# Substitutions in a nanobody against a sigma-70 factor

The target is the DNA-directed RNA polymerase sigma-70 factor from Actinomycetes.

Target sequence, possibly a single domain: MSEQDAACIERSRRDPEAFAEVFRRYAPDLTRYVTRRLGRDAADDVVAETFLAAFRQRDRYDPARPSARPWLYGIATNQMGRHVRAEVRQLRVLERTGTDQVTAPFTDRSDDRVSAQASGRSLAGALAALPKGHRDALLLIAWADLNYEETAQALGVRLGTVRSRVSHAAPRTRQEQSDNGGGHP

Starting nanobody, numbered sequentially along the chain: DVQLVESGGGLVQPGGSLRLSCAASGRTSIIKSYGWFRQAPGKAREFVVAISSDGSTYDAVSLEGRFTISRDNAKNTVYLQINSLRPEDTAVYYCASSLIRSPRYLPEAILYPYWGQGTLVTVSS

The two are predicted to dock like this:
């Protein structure tokens, strides 16, 4: 049975090697998310920087929180702020190709690939048009599978701010993504 | 998960050479880099050399090129060739693997989630 995140991080205060379990648990998913946002080259740096920062801040982890996931994604979001050009470049790659790794997986016909390619280009344009804070909130929910409360924790904002950002972003991206299925409020 | 087993350690004379092996098994497809670290008695563990999945290698400048890492993908094995051995090279040598391949971070031991148990190298004085 895996140790809870809070207990693992607490133990790492006296035994730094215990922190490796946090890396093992979250690095694969975090890498996938950051790669999707910034591309492969910048993602390695951001993931490494995220876990180093998390290790240095481990004394500040709130032991009442059962999961380190929102905490780590929040640190990663701050690190991605140093890579604005990589993010812009990655959105342009999505826009230009339309068939990047972000094509919706719920298409189940071969001609749906052409429709998904067109949707990918429209989605990239809508994402690029958002202010960064709105894009961060939307993509933490859509691509990192955080709920609204976890997203508020990750971004250091109130829950109402997350709801407002997603509400303004989701109609634009939902319209661009409507061919792929329903949105979530 | 990933398992790493080192072998090839032992007693050697100053000026000699030694080749260490690290056999990897388990979920090796997720590994983007392998590193060798060492820990001398009473000292902190230190980075020696690393190899990324694309074959690029990165070594600690202070070791002056005496340590060479190589990889045999068919055997899922990583090697450390140690040349011109000196008494200060006496240490337990550890193989480690990571999901990070960026060279800037390969010396950071905290970024290696998987470690072997180590193999002792003793250079007689």
């Amino acid at each position: 049975m895996s140790e809870q995140d809070a207990a693992c991080i607490e133990r790492s205060r006296r035994d730094p090697e215990a922190f490796a379990e946090v890396f093992r648990r979250y690095a694969p998913d975090l890498t996938r998310y950051v790669t999707r946002r910034l591309g492969r080259d910048a993602a390695d740096d951001v993931v490494a920087e995220t876990f180093l920062a998390a290790f240095r801040q481990r004394d500040r982890y709130d032991p009442a929180r059962p999961s380190a996931r929102p905490w780590l994604y929040g640190i990663a979001t701050n690190q991605m702020g140093r890579h604005v050009r990589a993010e812009v470049r990655q959105l342009r790659v999505l826009e230009r190709t339309g068939t990047d790794q972000v094509t919706a997986p719920f298409t189940d016909r071969s001609d749906d690939r052409v429709s998904a390619q067109a949707s990918g280009r429209s989605l990239a344009g809508a994402l690029a048009a958002l202010p960064k804070g709105h894009r961060d909130a939307l993509l933490l929910i859509a691509w990192a599978d955080l709920n609204y409360e976890e997203t508020a924790q990750a971004l250091g904002v109130r829950l109402g701010t997350v709801r407002s950002r997603v509400s303004h972003a989701a109609p634009r991206t939902r319209q661009e993504q409507s061919d792929n299925g329903g949105g979530h409020p | 998960d990933v398992q790493l087993v080192e072998s090839g350690g032992g007693l050697v004379q100053p000026g000699g050479s030694l080749r260490l092996s690290c056999a990897a098994s388990g979920r090796t497809s997720i590994i983007k880099s392998y590193g060798w670290f060492r820990q001398a008695p009473g000292k902190a563990r230190e980075f020696v050399v690393a190899i990324s999945s694309d074959g690029s290698t990165y070594d600690a400048v202070s070791l002056e090129g005496r340590f060479t890492i190589s990889r045999d993908n068919a055997k899922n094995t990583v090697y450390l060739q140690i040349n011109s051995l000196r008494p200060e090279d006496t240490a337990v040598y550890y193989c480690a693997s990571s999901l990070i391949r960026s060279p800037r971070y390969l010396p950071e031991a905290i970024l290696y989630p998987y470690w072997g148990q180590g193999t002792l190298v003793t250079v007689s004085s």

Every structure and binding effect described here is computed, not measured.

## p.Pro113Lys

Pro113, in the binder's CDR3 loop, rests against target Phe23 and Arg24 and makes a backbone hydrogen bond to Arg24. What does lysine do in its place?

The substitution is predicted to be very harmful, and the starting design remains the incumbent. The model finds no reliable placement for the variant. A long, positive side chain may fit poorly beside the target's positive Arg24.

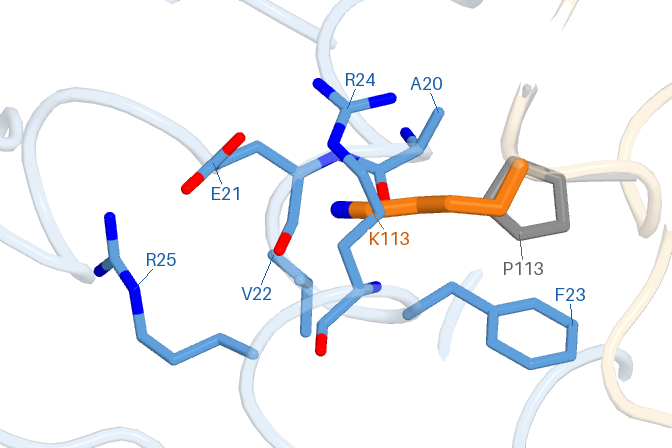
p.Pro113Lys laid onto the earlier pose, with the old side chain gray, the new one orange and target residues, including Phe23 and Arg24, blue. Each close-up shows one of several predicted models, with close polar atoms joined by dashes; the text follows the consensus of the predictions, so the two can differ.

## p.Ile110Leu

Binder Ile110, also in CDR3, touches the rings of target Phe19 and Phe55. How does its isomer leucine compare?

The exchange is predicted to be neutral and is not kept. Leu110 meets target Leu52 and Phe55, while binder Arg101 stops packing against target Asp44. Trading one hydrophobic neighbor for another probably buries a similar amount of surface.

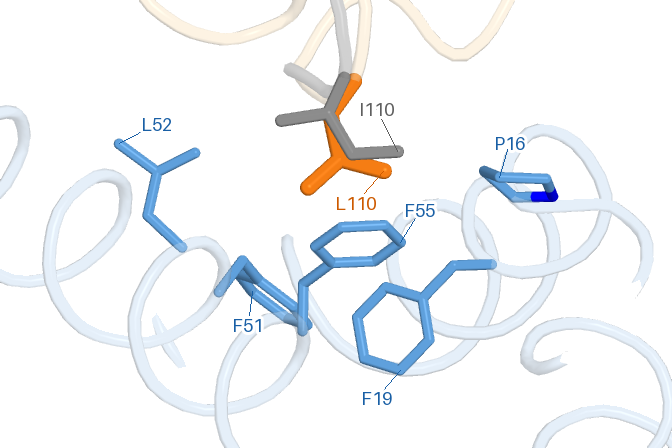
p.Ile110Leu beside target Phe19, Leu52 and Phe55.

## p.Ile100Glu

What happens when glutamate replaces CDR3 residue Ile100, which nestles against target Phe23, Val47 and Ala48?

By the model, this design is far less likely to bind than the incumbent. No dependable complex emerges. The likely cause is that a carboxylate would have to shed water against a nonpolar patch that offers no compensating partner.

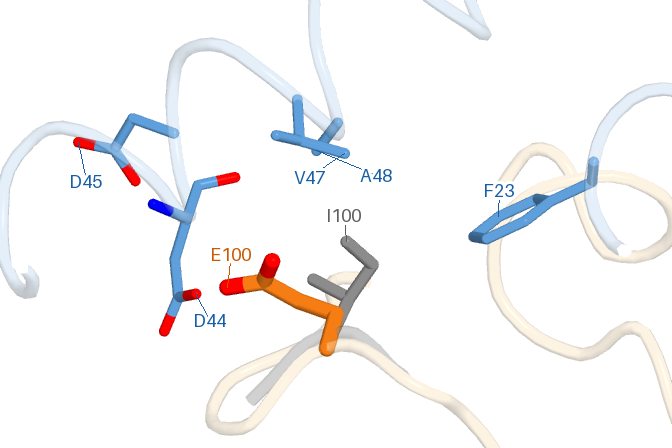
p.Ile100Glu laid onto the earlier pose, near target Phe23, Val47 and Ala48.

## p.Arg101Tyr, p.Glu108Ile and p.Leu111Ile

In CDR3, Arg101 forms a salt bridge with target Asp44 and lies near target Arg40. Binder Glu108 touches target Leu52, and binder Leu111 touches target Phe23, Ala48 and Leu52. What if the first becomes tyrosine and the other two isoleucine?

Together they are predicted to be strongly deleterious, and the incumbent stays. The binder cannot be placed with confidence. Isoleucine's branching may suit the site of Leu111 poorly, but no substitution can be singled out.

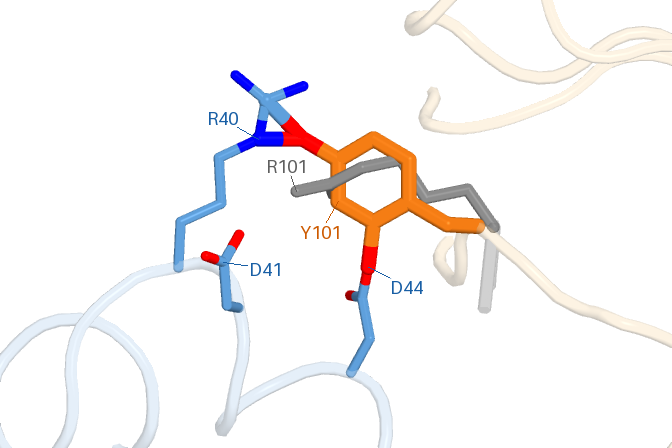
p.Arg101Tyr beside target Arg40, Asp41 and Asp44.

## p.Tyr105His, p.Ile110Asp and p.Pro113Asp

CDR3 residue Tyr105 lies across target Asp45, Ala48, Glu49 and Leu52, hydrogen bonding to Glu49. How does histidine fare there, with aspartates replacing binder Ile110 and Pro113, which both touch target phenylalanines?

The model makes this design much less likely to bind, so it is dropped. It has no trustworthy pose. Two new charges beside aromatic rings are a plausible cause, though the smaller ring at 105 may contribute.

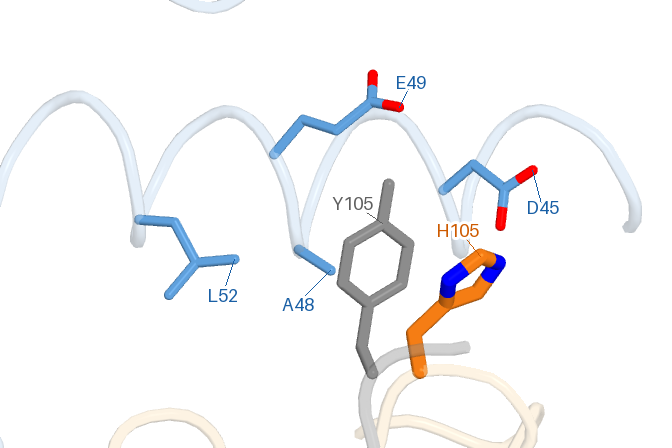
p.Tyr105His laid onto the earlier pose, with target Asp45, Ala48, Glu49 and Leu52.

## p.Ser102Tyr, p.Pro113Trp and p.Tyr114Gln

In CDR3, Ser102 hydrogen bonds to target Asp45, while Pro113 and Tyr114 both lean on target Arg24. What follows from making them tyrosine, tryptophan and glutamine, respectively?

The combination is predicted to be very harmful and is not adopted. Tyr102 lies against target Asp44 and Asp45 without the serine's hydrogen bond. Trp113 touches target Phe23 and Arg24 but lacks the backbone bond, and Gln114 only grazes Arg24. These losses may add up, although their shares are unknown.

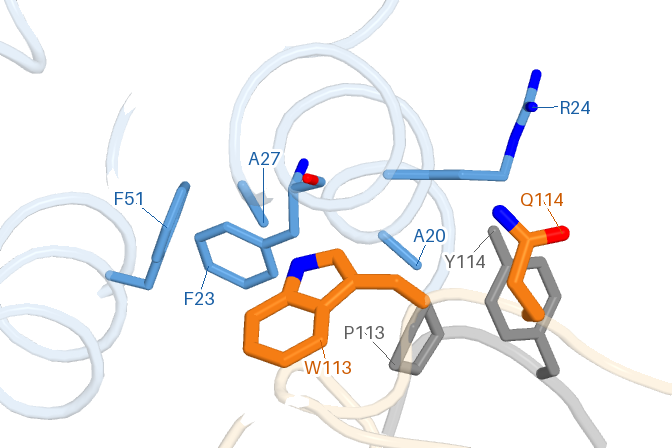
p.Pro113Trp and p.Tyr114Gln near target Phe23 and Arg24.

## p.Ile100Asp, p.Arg101Gln and p.Ile110Glu

Binder Ile100 and Ile110 cover hydrophobic target residues, and binder Arg101 pairs with target Asp44. What comes of aspartate at 100, glutamine at 101 and glutamate at 110?

A strongly deleterious effect is predicted, leaving the incumbent in place. The model settles on no convincing arrangement. Presumably the loop suffers from losing nonpolar contacts while turning more negative near the target's acidic residues.

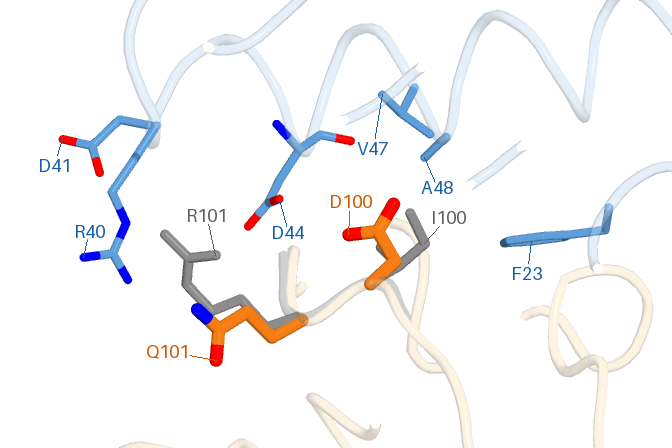
p.Ile100Asp and p.Arg101Gln laid onto the earlier pose, near target Phe23, Asp44 and Val47.

## p.Tyr114Pro

Binder Tyr114 lies against target Arg24. What is the effect of proline here?

The design is far less likely to bind, by the model, and is set aside. Its position on the target is uncertain. Proline removes an aromatic surface suited to arginine and also restricts the backbone, and either could be responsible.

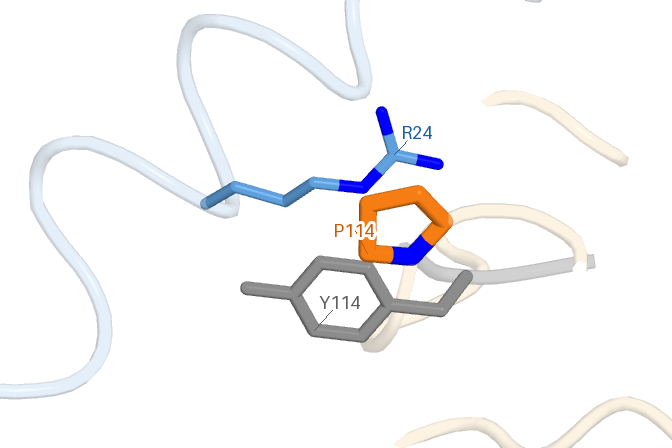
p.Tyr114Pro beside target Arg24.

## p.Glu108Ser

Binder Glu108 sits against target Leu52. What happens when it shrinks to serine?

This substitution is predicted to be helpful, and the design becomes the incumbent. Ser108 hardly reaches Leu52, but binder Arg101 and Ser102 gain hydrogen bonds to target Asp44. Arg101 is no longer close to target Arg40, and binder Pro113 loses its backbone bond to target Arg24. Removing a charge from beside a leucine may let the loop settle more favorably.

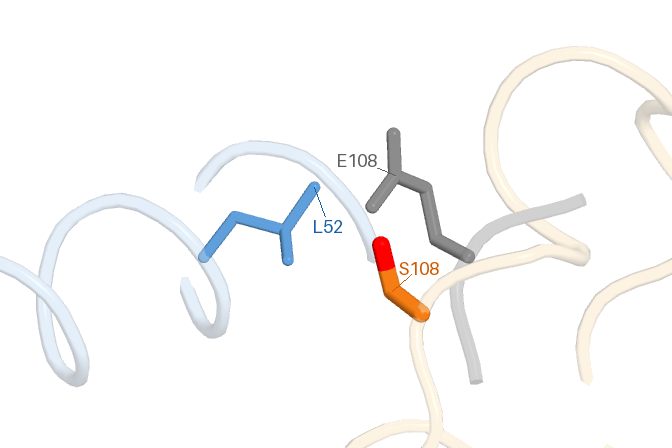
p.Glu108Ser beside target Leu52.

## p.Ile100Leu

In the new incumbent, Ile100 touches target Phe23, Asp44, Val47 and Ala48. How does leucine perform there?

It is predicted to be harmful, so isoleucine stays. Leu100 reaches the same residues, but binder Ser102 loses its hydrogen bonds to target Asp44 and Asp45, and binder Arg101 again approaches target Arg40. The side chain's shape at 100 seems to help position its neighbors.

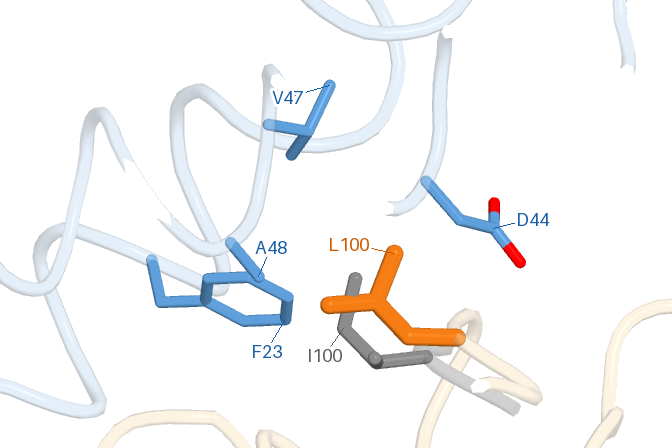
p.Ile100Leu among target Phe23, Asp44, Val47 and Ala48.

## p.Arg101Leu

Binder Arg101 now holds target Asp44 through a backbone hydrogen bond. What does a switch to leucine do?

The switch is predicted to be harmless but brings no gain, and the incumbent is unchanged. Leu101 keeps the backbone bond, which suggests that arginine's charge is dispensable here.

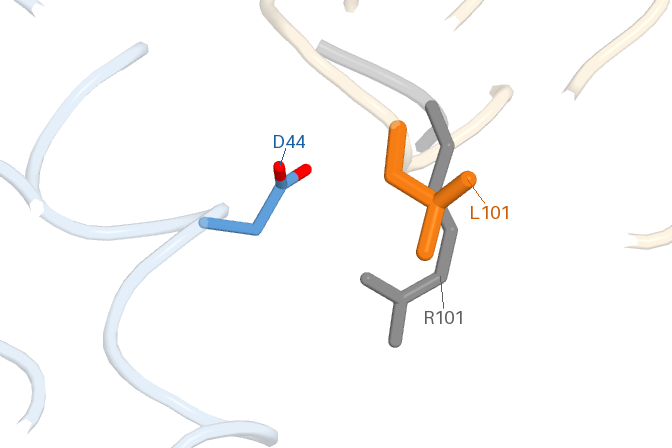
p.Arg101Leu beside target Asp44.

## p.Ile100Lys, p.Ile110Phe and p.Pro113Trp

Binder Ile100 and Pro113 both touch target Phe23, and binder Ile110 now meets target Phe19, Leu52 and Phe55. What about lysine at 100, phenylalanine at 110 and tryptophan at 113?

By the model, binding becomes much less likely, and none is kept. No reliable pose is found. A charge on the hydrophobic patch, crowding by the larger rings, or both could explain this.

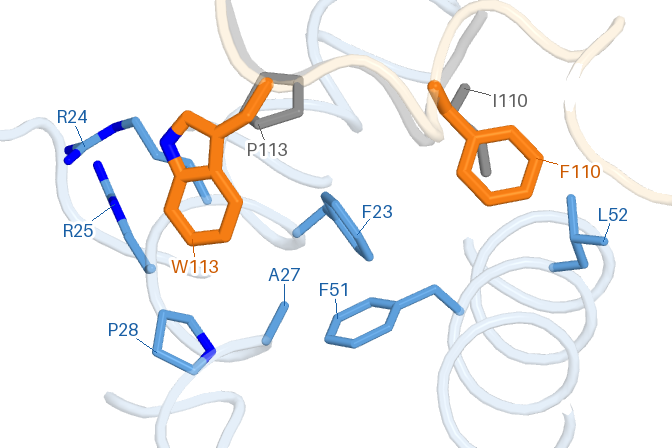
p.Ile110Phe and p.Pro113Trp laid onto the earlier pose, near target Phe23, Arg24 and Leu52.

## p.Arg101Pro, p.Tyr105His and p.Leu111Met

Binder Arg101 bonds to target Asp44, binder Tyr105 spans target Asp45 to Leu52, and binder Leu111 contacts target Phe23, Ala48 and Leu52. How do proline, histidine and methionine fare in their respective places?

The set is predicted to be highly deleterious and is discarded. Pro101 touches Asp44 without the backbone bond, and binder Ser102 also loses its bonds to Asp44. His105 retains only Ala48, while Met111 keeps leucine's partners and adds target Phe51. The lost hydrogen bonds and tyrosine contacts probably outweigh that addition.

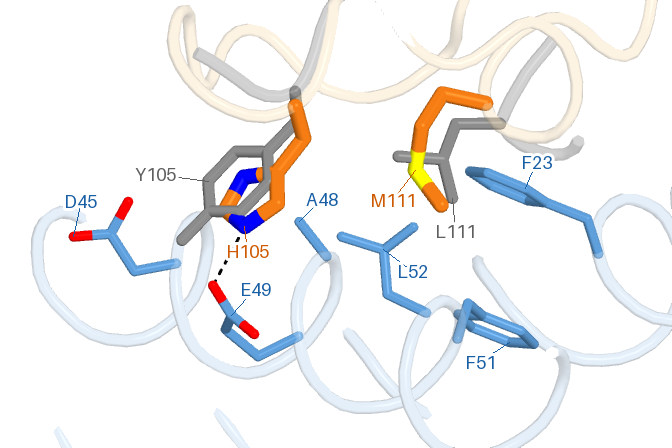
p.Tyr105His and p.Leu111Met with target Phe23, Ala48, Glu49 and Phe51.

## p.Arg101Thr

What if threonine replaces binder Arg101, whose contact is a backbone hydrogen bond to target Asp44?

The model rates this design less likely to bind than the incumbent, which stands. Thr101 keeps the backbone bond and adds another hydrogen bond to Asp44, so the contacts do not explain the result.

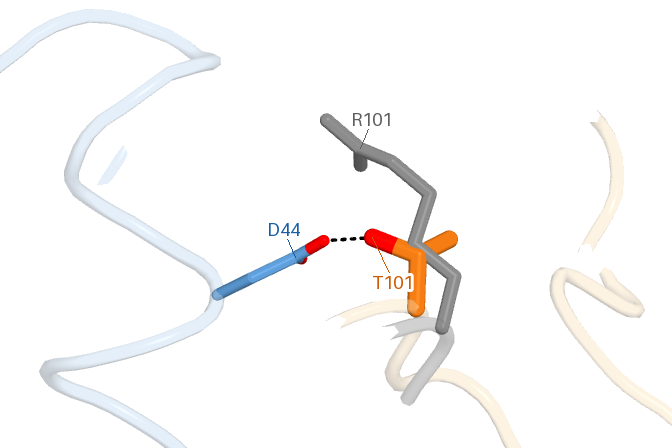
p.Arg101Thr beside target Asp44.

## p.Pro113Gly

Binder Pro113 still rests on target Phe23 and Arg24. What happens with glycine, which has no side chain?

Glycine is predicted to be beneficial and joins Ser108 in a new incumbent. Gly113 only brushes those residues, while CDR3 residue Leu99 gains contact with target Ala27 and binder Arg101 comes near target Arg40 again. A small, flexible residue may let the loop seat better, consistent with the poor predictions for every design with a larger residue here.

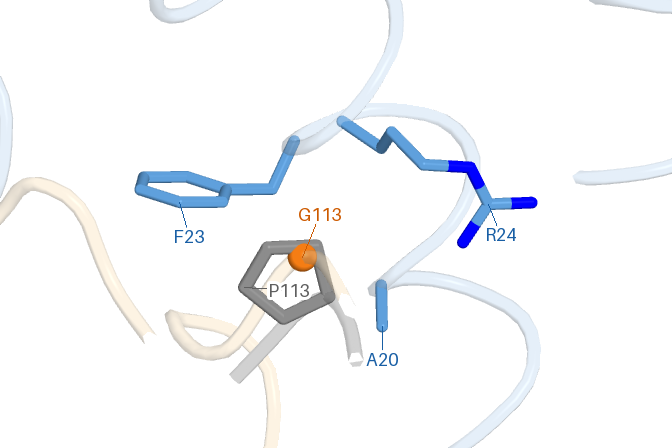
p.Pro113Gly near target Ala20, Phe23 and Arg24.

## p.Tyr105Asn

Binder Tyr105 covers target Asp45, Ala48, Glu49 and Leu52 and hydrogen bonds to Glu49. How does asparagine compare?

The prediction is that it is harmful, and tyrosine is retained. Asn105 touches only Ala48. Binder Arg104 gains a salt bridge to Glu49, but binder Ser102 loses a hydrogen bond to target Asp44. Like histidine, asparagine seems too short to cover this stretch of helix.

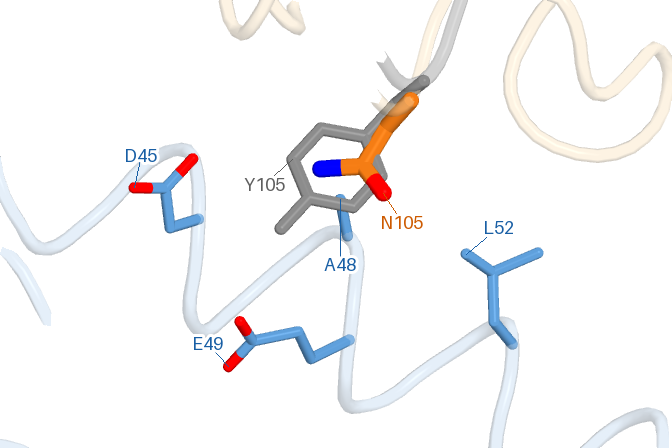
p.Tyr105Asn with target Asp45, Ala48, Glu49 and Leu52.

## p.Arg101Leu, p.Pro103Val and p.Ala109Gly

In this incumbent, Arg101 has a salt bridge and a backbone bond to target Asp44 but presses against the like-charged target Arg40. Elsewhere in CDR3, Pro103 makes no lasting contact and Ala109 skims target Ala20. What results from leucine, valine and glycine, respectively?

The design is more likely to bind, by the model, and becomes the incumbent. Leu101 gives up the salt bridge but keeps the backbone bond, with no charge beside Arg40. Binder framework residue Arg45 gains a salt bridge to target Glu17. Relief of repulsion may help, but p.Arg101Leu alone is predicted to be neutral in an earlier incumbent, so the credit belongs to the set.

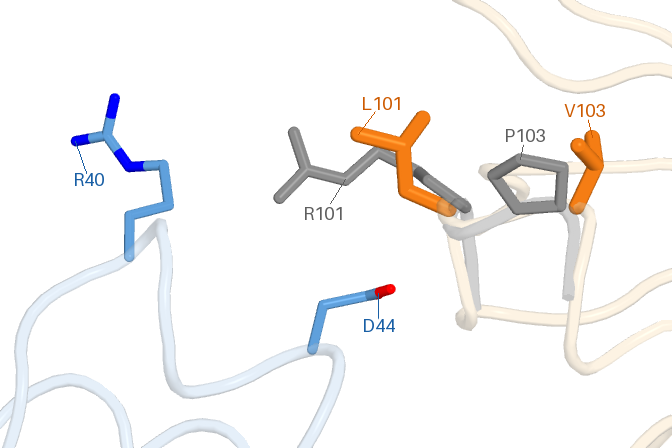
p.Arg101Leu and p.Pro103Val with target Arg40 and Asp44.

## The final design

The best design overall carries p.Arg101Leu, p.Pro103Val, p.Glu108Ser, p.Ala109Gly and p.Pro113Gly. By the model, it is far more likely to bind than the starting nanobody, and its interface is predicted with confidence.

Final sequence: DVQLVESGGGLVQPGGSLRLSCAASGRTSIIKSYGWFRQAPGKAREFVVAISSDGSTYDAVSLEGRFTISRDNAKNTVYLQINSLRPEDTAVYYCASSLILSVRYLPSGILYGYWGQGTLVTVSS

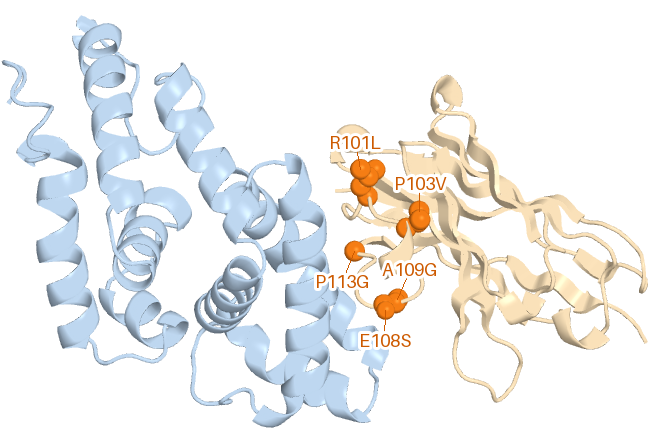
The final complex, with the target pale blue, the binder pale orange and side chains that differ from the start as orange spheres.

## What does this target want from a binder?

The predictions favor a CDR3 that lays aliphatic side chains across the target's helices. Binder Leu99, Ile100 and Leu111 gather around target Phe23, and binder Ile110 covers target Phe19, Leu52 and Phe55. Isoleucine is preferred at 100, whereas leucine also serves at 110.

Along the acidic edge, the favored design has Tyr105 reaching target Asp45 and Glu49, Arg104 pairing with target Asp45, and Ser102 and the backbone at 101 bonding to target Asp44. Position 101 accepts arginine or leucine better than threonine. Binder Tyr114 on target Arg24 and binder Arg45 on target Glu17 complete the interface, with small residues favored at binder positions 108 and 113.

The predictions argue against charge at 100, a shorter side chain at 105, lysine at 113 and proline at 114. Charge at 110 and tryptophan or aspartate at 113 also look unfavorable, though that evidence comes only from combined substitutions.